# Mutating an antibody Fv against a HicB-like antitoxin

The target is a bacterial protein containing a HicB-like antitoxin domain.

Target sequence: MAIILKERATALTAIVEPSDGKYVIVCPELDLAAEGDTLEAAFEDLIEMAIDYAEQYMEEYDRFSQSPNRAAHAPFIQAIHAMGSKEHVKTLFT

Starting Fv, with each chain numbered sequentially: VH: QVQLVQSGAEVKKPGASVKVSCKASGYTFTDHGMHWVRQAPGQGLEWVGWIHPEKDKAFYAQKFRGRVTMTRDTSISTAYMELSRLRSDDTAVYYCARNLRRNPPYFLWLGPWGRGTLVTVSS VL: QAVLTQPPSVSGAPGQRVTISCTGSSSNIGGGQEVHWYQQLPGTAPKLLIYEDDERPSGVPDRFSGSKSGTSASLAITGLQAEDEADYYCQSKKSGSRYVVFGGGTQLTVL

Co-folded model of the target and the binder:
């Protein structure tokens, strides 16, 4: 008997931390931190960061995916890269 | 060739402000963030903060929050660091250093560096 | 005050091998953060020597090498030369942030 797992959601975390006069949002899976004057601005900054990080990672994918420091990021990077838009990338965060 | 040319030495009294400039050439200024690092006489390197080369976004070391403001003027490829309410222990050489990789700074290593600007704070 | 701990000084004779340690914690090096190294010759600005633990920029001789394990990193210099006399700084990042952290620096003397 075989059970086929067709898909697995790659979920990212956005952790809000209060900061004096600002909102700080951390994504521990990718080791990203963003901030903004509003929660919405901080989250937009995080999303822009994640997309740009994924793009730079993909340019040197073989090196970064084999790096002890960044290998664990690779599945999330691939998911972000595959999404193609901010709105789709936002759906990875829960 | 990437060059970072910093403004000249400054002598200030306690309580004053100083604004150091860093003019960049040899690369697309809006591609790379700028770090500021200081070094007190005979001491080690101390990170002050980072400024995005285009967006209105900066990150400051906690020690300097409330006293430091980093800005840039993309039309002349120049970054600035302003430090207010100066104290004698702010006497240091202040370096600008480009983030090596392009924006944003997820790959946080620095180079090339400016030659530094000596800021002396004394009565 | 430095977040990363380096010995204040090391020394070696010409032709010898020296190592410079850089010890952090679980909130930086031990959290999987990369370590970079800078050389500061007397009276000059720092220069990037090693990045991403063990990579050398173009123009840096292969007698300079870096390594990392656990919460610590090491810079090794083989075939020690008089011009290697300088201050050496390690650098990393605080995990979950964009805060750059430096070691306190190591003065290398060539005897």
């Amino acid at each position: 008997m075989a059970i086929i797992l067709k898909e697995r959601a790659t979920a990212l975390t956005a952790i809000v931390e209060p900061s004096d006069g600002k909102y700080v949002i951390v994504c521990p899976e990718l080791d990203l931190a963003a901030e903004g004057d509003t929660l919405e601005a901080a989250f937009e900054d995080l999303i822009e960061m994640a997309i740009d990080y994924a793009e730079q990672y993909m340019e040197e994918y073989d090196r970064f995916s084999q790096s002890p420091n960044r290998a664990a990021h690779a599945p999330f990077i691939q998911a972000i890269h595959a999404m193609g838009s901010k709105e789709h990338v936002k759906t990875l965060f829960t | 060739q990437v060059q970072l040319v910093q403004s000249g030495a400054e002598v200030k009294k306690p309580g004053a402000s100083v604004k150091v400039s860093c003019k960049a050439s040899g690369y697309t200024f809006t591609d790379h963030g700028m770090h500021w690092v200081r070094q007190a006489p005979g001491q080690g390197l101390e990170w002050v903060g980072w400024i995005h080369p285009e967006k209105d976004k900066a990150f400051y070391a906690q020690k300097f929050r409330g006293r430091v403001t980093m800005t840039r003027d993309t039309s002349i490829s120049t970054a600035y660091m302003e430090l207010s309410r100066l104290r004698s222990d702010d006497t240091a050489v202040y370096y600008c250093a480009r983030n090596l990789r392009r924006n944003p700074p997820y790959f946080l290593w620095l180079g090339p560096w400016g030659r530094g600007t000596l800021v002396t704070v004394s009565s | 005050q430095a977040v990363l701990t380096q010995p204040p000084s090391v020394s070696g004779a010409p032709g010898q091998r020296v190592t410079i340690s850089c010890t952090g914690s679980s909130s930086n090096i031990g959290g999987g953060q990369e370590v970079h190294w800078y050389q500061q010759l007397p009276g000059t600005a720092p220069k990037l020597l090693i990045y991403e633990d063990d990579e050398r920029p173009s123009g840096v001789p292969d007698r300079f090498s870096g390594s990392k394990s656990g919460t610590s990193a090491s810079l090794a210099i083989t075939g020690l030369q008089a011009e290697d006399e300088a201050d050496y700084y390690c650098q990393s990042k605080k995990s979950g942030s964009r805060y750059v952290v430096f070691g306190g620096g190591t003065q290398l003397t060539v005897l």

Every structure here is predicted, and every binding outcome is inferred from those models rather than measured.

Variant 1. Light-chain G32Y+D53Y+R98E is predicted to bind far more weakly than the starting design, which remains the incumbent. In CDR-L3, R98 forms a salt bridge with target D45, hydrogen-bonds to the target's A33 backbone and rests against its M49. Glutamate keeps none of this, and D45 plausibly repels it. The new tyrosines find contacts at target D31, P68 and N69, but light-chain E52 loses its salt bridge to target R63. Any of the three mutations could contribute.

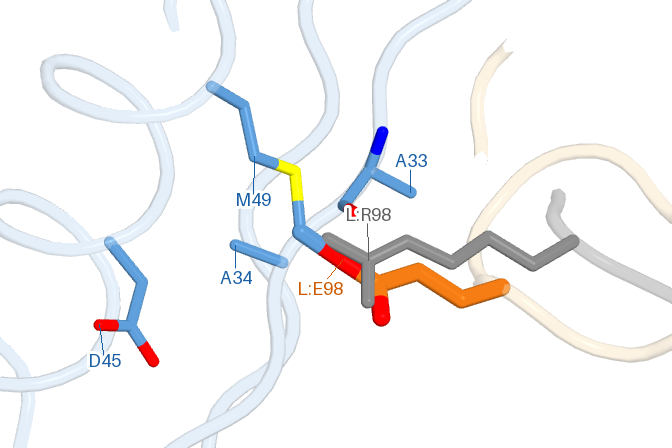
Light-chain R98E, with the old side chain in gray, the new one in orange, and target A33, A34, D45 and M49 in blue. Dashes in these pictures mark polar contacts in a single prediction; only those that persist from model to model count as bonds in the text.

Variant 2. Heavy-chain R101A+F107Y with light-chain E55R weakens predicted binding. In CDR-H3, alanine gives up the salt bridge from R101 to target E60. F107 lies against target Y53, Q56, F64 and R70, whereas tyrosine retains only F64. In CDR-L2, the new arginine brings a positive charge against target R63, probably a further cost.

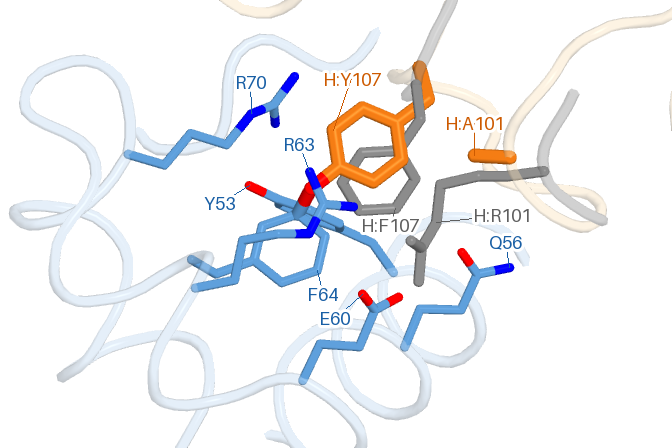
Heavy-chain F107Y and R101A with target Y53, Q56, E60, R63, F64 and R70.

Variant 3. With heavy-chain R102H alone, the Fv is expected to bind more weakly. Histidine still touches target Q56, but this CDR-H3 position loses its backbone hydrogen bond to that residue and its salt bridge to target E59. A shorter, mostly neutral side chain seems a poor substitute for arginine beside this acidic helix.

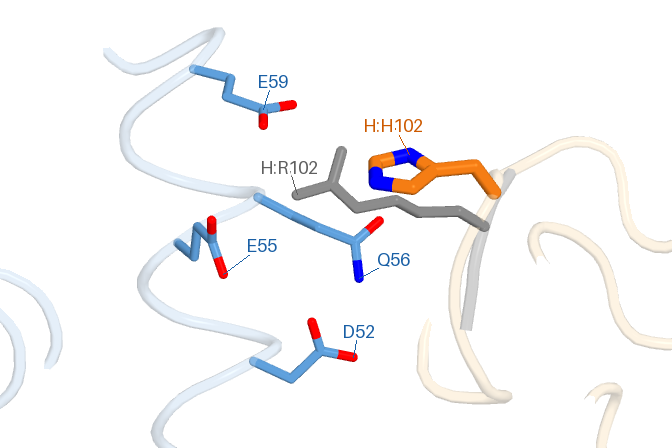
Heavy-chain R102H beside target D52, E55, Q56 and E59.

Variant 4. Combining heavy-chain F107M with light-chain G32L+K93R gives weaker modelled binding. Methionine keeps target Y53 and F64 but loses Q56 and R70, suggesting that a flexible chain covers this patch less well than a phenyl ring. On the light chain, R93 preserves the salt bridge to target D31, and L32 settles against target N69. The methionine is a reasonable suspect, though its effect is not isolated.

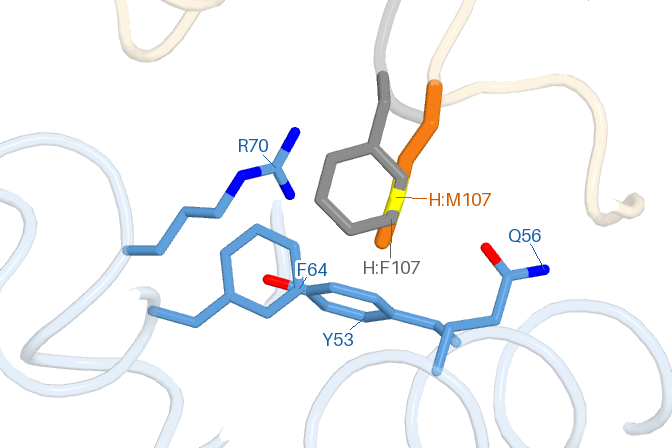
Heavy-chain F107M among target Y53, Q56, F64 and R70.

Variant 5. Heavy-chain P104N with light-chain S95K+R98Q is predicted to bind more tightly and becomes the incumbent. Light-chain Q98 keeps the hydrogen bond to the target's A33 backbone while giving up its D45 and M49. Heavy-chain N104 loses the proline's packing against target M49 and D52, although neighbouring heavy-chain P105 takes over at M49. Light-chain K95, like the serine, only grazes target D31. With more lost than gained, the contacts do not explain the improvement.

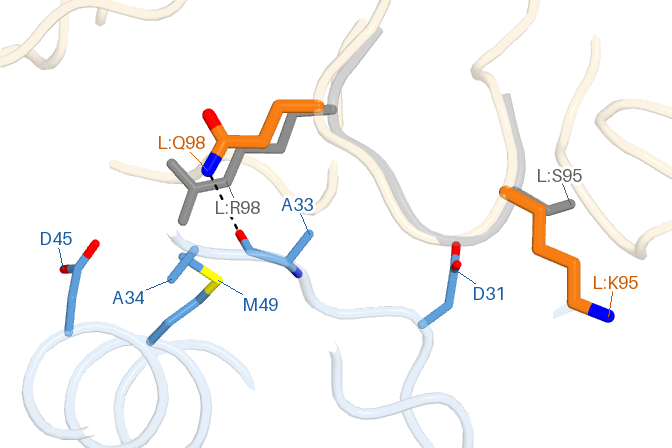
Light-chain R98Q and S95K with target D31, A33, A34, D45 and M49.

Variant 6. Heavy-chain N103T+F107L with light-chain K93R is computed to bind far more weakly. Leucine keeps target Q56 and R70 but loses the aromatic pair Y53 and F64, and adjacent heavy-chain Y106 lets go of target D52. Heavy-chain position 103 makes only marginal contact before and after, while light-chain R93 still pairs with target D31. Disturbed aromatic packing in CDR-H3 is therefore the likeliest explanation.

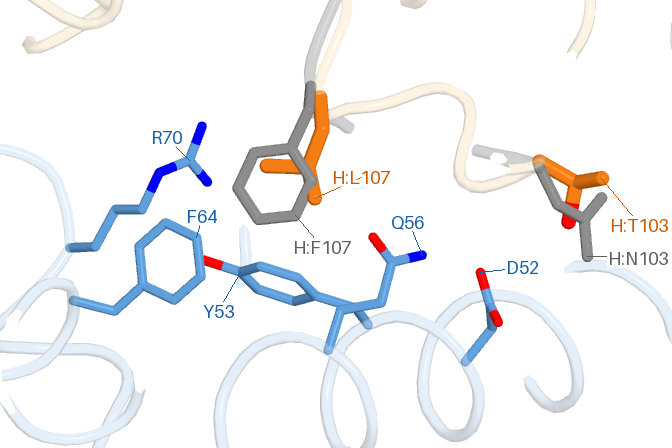
Heavy-chain F107L and N103T with target D52, Y53, Q56, F64 and R70.

Variant 7. For heavy-chain K55R+R101H with light-chain Q98F, predicted binding is much weaker. In CDR-H2, R55 retains the lysine's salt bridges to target D45 and E48. Heavy-chain H101, however, reduces the salt bridge with target E60 to a hydrogen bond. Light-chain F98 lies along target A33, A34 and E35 but cannot supply glutamine's hydrogen bond to the A33 backbone. Either polar loss may matter.

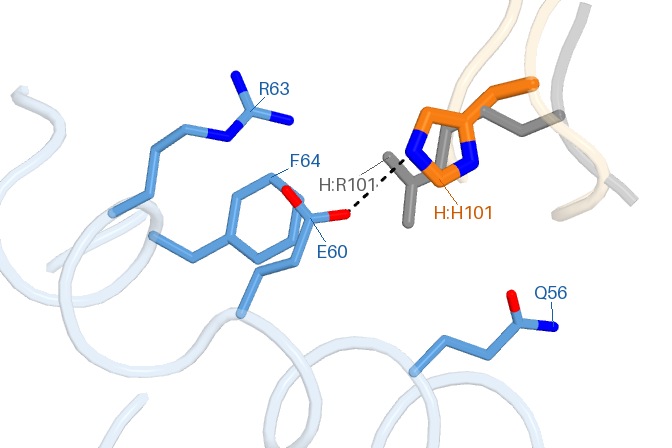
Heavy-chain R101H near target Q56, E60, R63 and F64.

Variant 8. Heavy-chain P105V with light-chain E52R+K95Y is predicted to bind far more weakly. The complex cannot be modelled reliably, so its new contacts are unknown. In the incumbent, heavy-chain P105 rests on target M49, and light-chain E52 in CDR-L2 pairs with target R63. Reversing that charge could turn attraction into repulsion, but this is only an inference from the earlier structure.

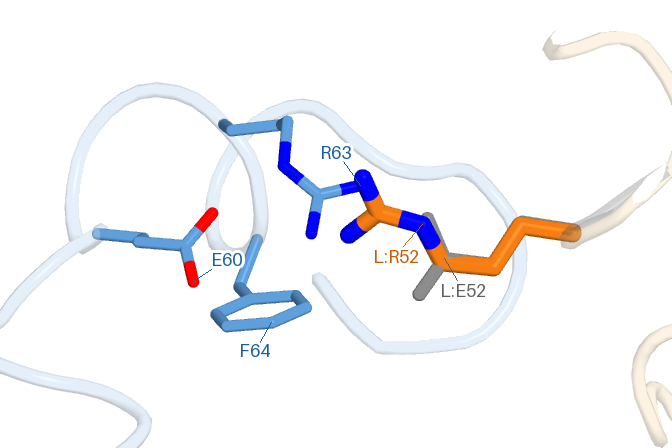
Light-chain E52R, superimposed on the incumbent's pose, with target E60, R63 and F64.

Variant 9. Modelled binding weakens sharply with heavy-chain K55Y+Y106I and light-chain Q98D. Heavy-chain Y55 forfeits the salt bridges to target D45 and E48. Heavy-chain I106 still meets target L32, M49 and Y53, but loses the tyrosine's packing and hydrogen bond with target D52. Light-chain D98, shorter than glutamine and acidic, drops the bond to the target's A33 backbone. Each mutation removes a polar interaction, so their costs cannot be separated.

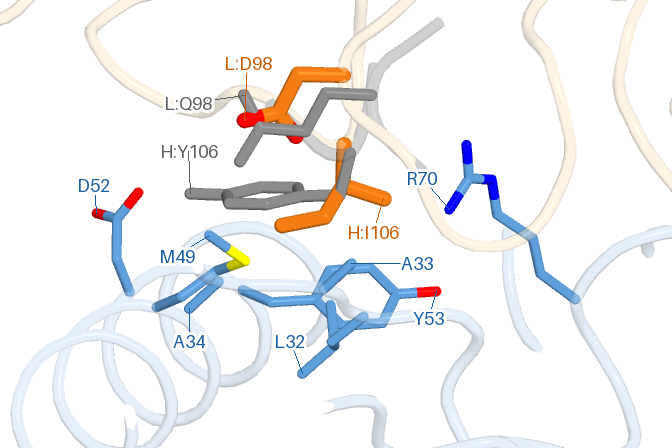
Heavy-chain Y106I and light-chain Q98D with target L32, A33, A34, M49, D52, Y53 and R70.

Variant 10. The single mutant light-chain E34L is expected to bind far more weakly. This CDR-L1 glutamate lies against target N69 and forms a salt bridge with R70 in the same target loop; leucine merely brushes R70. Heavy-chain Y106 also loses its hold on target M49 and D52. The charge pair may thus help seat CDR-H3 as well as contributing directly.

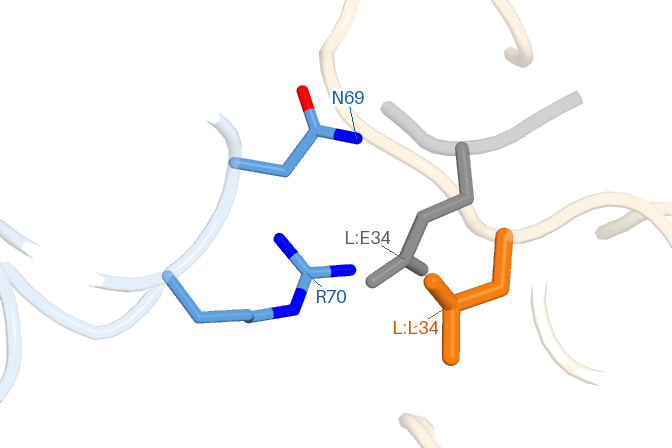
Light-chain E34L beside target N69 and R70.

Variant 11. Light-chain G96I leaves predicted binding essentially unchanged and is not carried forward. This CDR-L3 position keeps its backbone hydrogen bond to target D31, and isoleucine adds packing against target V26 and P28. There appears to be room for a side chain, but extra contact need not bring a net benefit.

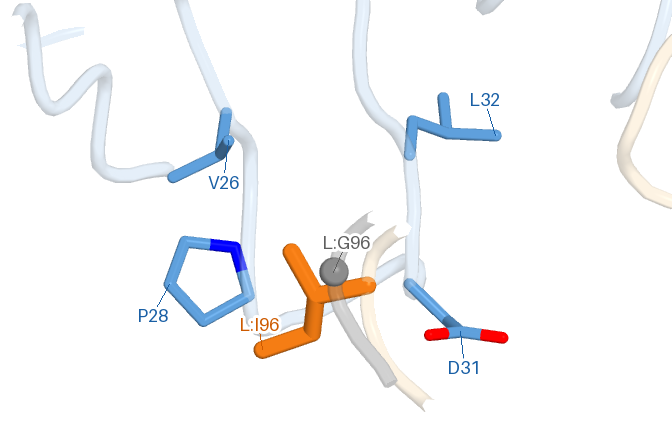
Light-chain G96I with target V26, P28, D31 and L32.

Variant 12. Light-chain G32D tightens predicted binding and joins the incumbent. Glycine at this CDR-L1 position scarcely reaches target N69, whereas aspartate sits against it. A small polar side chain plausibly suits this loop, and its negative charge may complement target R70, although no such salt bridge is modelled. Leucine also reaches target N69 in variant 4, but the accompanying mutations obscure its effect.

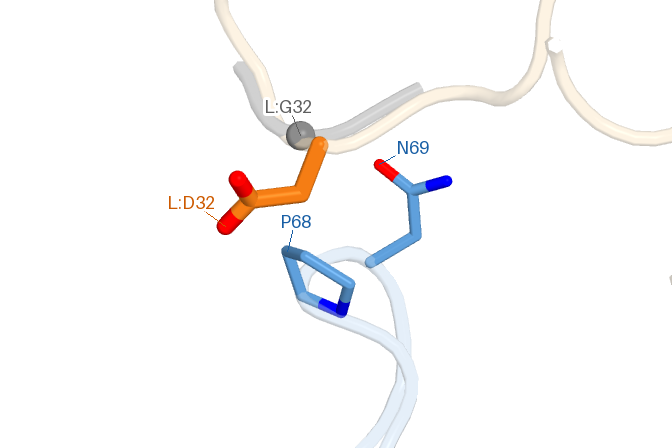
Light-chain G32D beside target P68 and N69.

Variant 13. With light-chain Y99E, computed binding stays about the same, so the incumbent stands. Neither tyrosine nor glutamate makes a lasting target contact from this CDR-L3 position, which probably explains why so large a chemical change is tolerated.

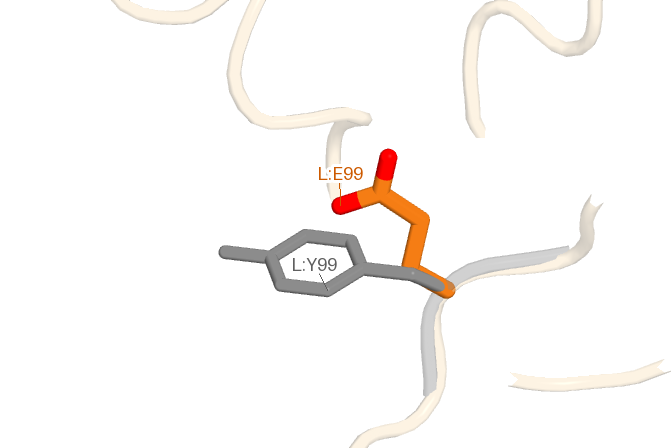
Light-chain Y99E, with no target residue near enough to be drawn.

Variant 14. Heavy-chain W109E with light-chain G96N+Y99E is predicted to bind more tightly and takes over as the incumbent. Light-chain N96 keeps the backbone bond to target D31 and adds contact with target V26 and P28. Neither new glutamate engages the target steadily, nor do the residues they replace, but light-chain E55 gains a salt bridge to target R63. Because Y99E alone is neutral, as is similar packing by G96I, an indirect effect of W109E in CDR-H3 is possible, though no variant isolates it.

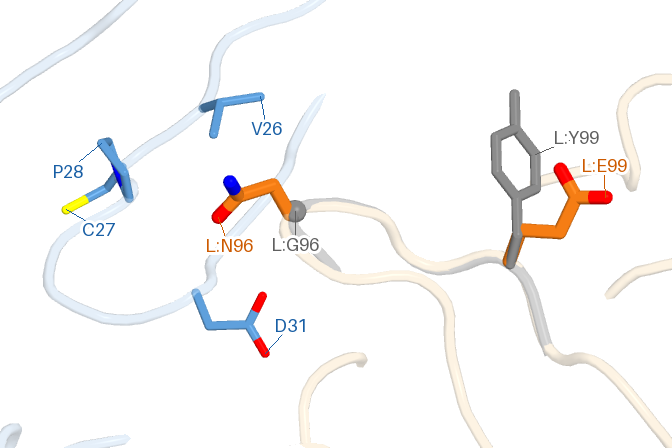
Light-chain G96N and Y99E with target V26, C27, P28 and D31.

Variant 15. Light-chain D32H+Q33S+K93V is modelled as binding more weakly. Histidine maintains the contact with target N69, but serine loses the glutamine's hydrogen bond to target D31, and valine loses the lysine's salt bridge to the same residue. Stripping these partners from an acidic side chain probably contributes. Heavy-chain F59 also slips away from target E35.

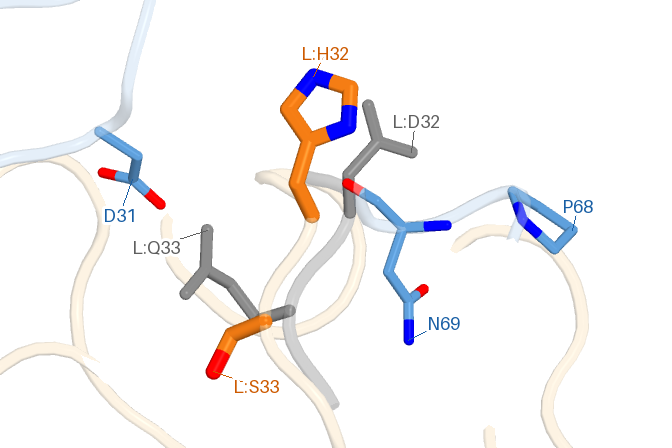
Light-chain D32H and Q33S with target D31, P68 and N69.

The best design is variant 14, which is predicted to bind far more tightly than the start and has a confidently modelled interface. It carries heavy-chain P104N+W109E and light-chain G32D+S95K+G96N+R98Q+Y99E.

Final sequence: VH: QVQLVQSGAEVKKPGASVKVSCKASGYTFTDHGMHWVRQAPGQGLEWVGWIHPEKDKAFYAQKFRGRVTMTRDTSISTAYMELSRLRSDDTAVYYCARNLRRNNPYFLELGPWGRGTLVTVSS VL: QAVLTQPPSVSGAPGQRVTISCTGSSSNIGGDQEVHWYQQLPGTAPKLLIYEDDERPSGVPDRFSGSKSGTSASLAITGLQAEDEADYYCQSKKKNSQEVVFGGGTQLTVL

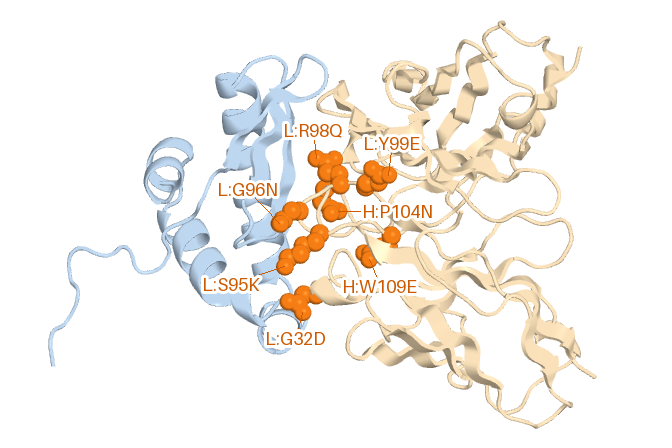
The whole final complex, with the target in pale blue, the binder in pale orange and the side chains that differ from the start as orange spheres.

Against this target, the predictions favor an aromatic centre in CDR-H3. Heavy-chain Y106 combines packing against target L32, M49 and Y53 with a hydrogen bond to target D52. Heavy-chain F107 covers target Y53, F64 and R70, while heavy-chain P105 rests on target M49. Every replacement of either aromatic accompanies weaker predicted binding, though always alongside other mutations.

Around that centre, the models favor matched charges. Heavy-chain K55, K57, R101 and R102 offer positive side chains to the target's helical D45, E48, E59 and E60. Light-chain E34, E52 and E55 offer negative ones to target R70 and R63, while light-chain Q33 and K93 partner target D31. Single mutations give the clearest evidence for light-chain E34, heavy-chain R102 and light-chain D32, the last sitting beside target N69. Glutamine at light-chain 98 suits the target's A33 backbone, and light-chain positions 96 and 99 tolerate change.

The predictions argue against trading these salt bridges for neutral side chains and, less certainly, against adding positive charge near target R63 or placing an acidic or aromatic residue at light-chain 98. They favor keeping the aromatic centre and its surrounding charge pairs intact while adjusting the positions beside them.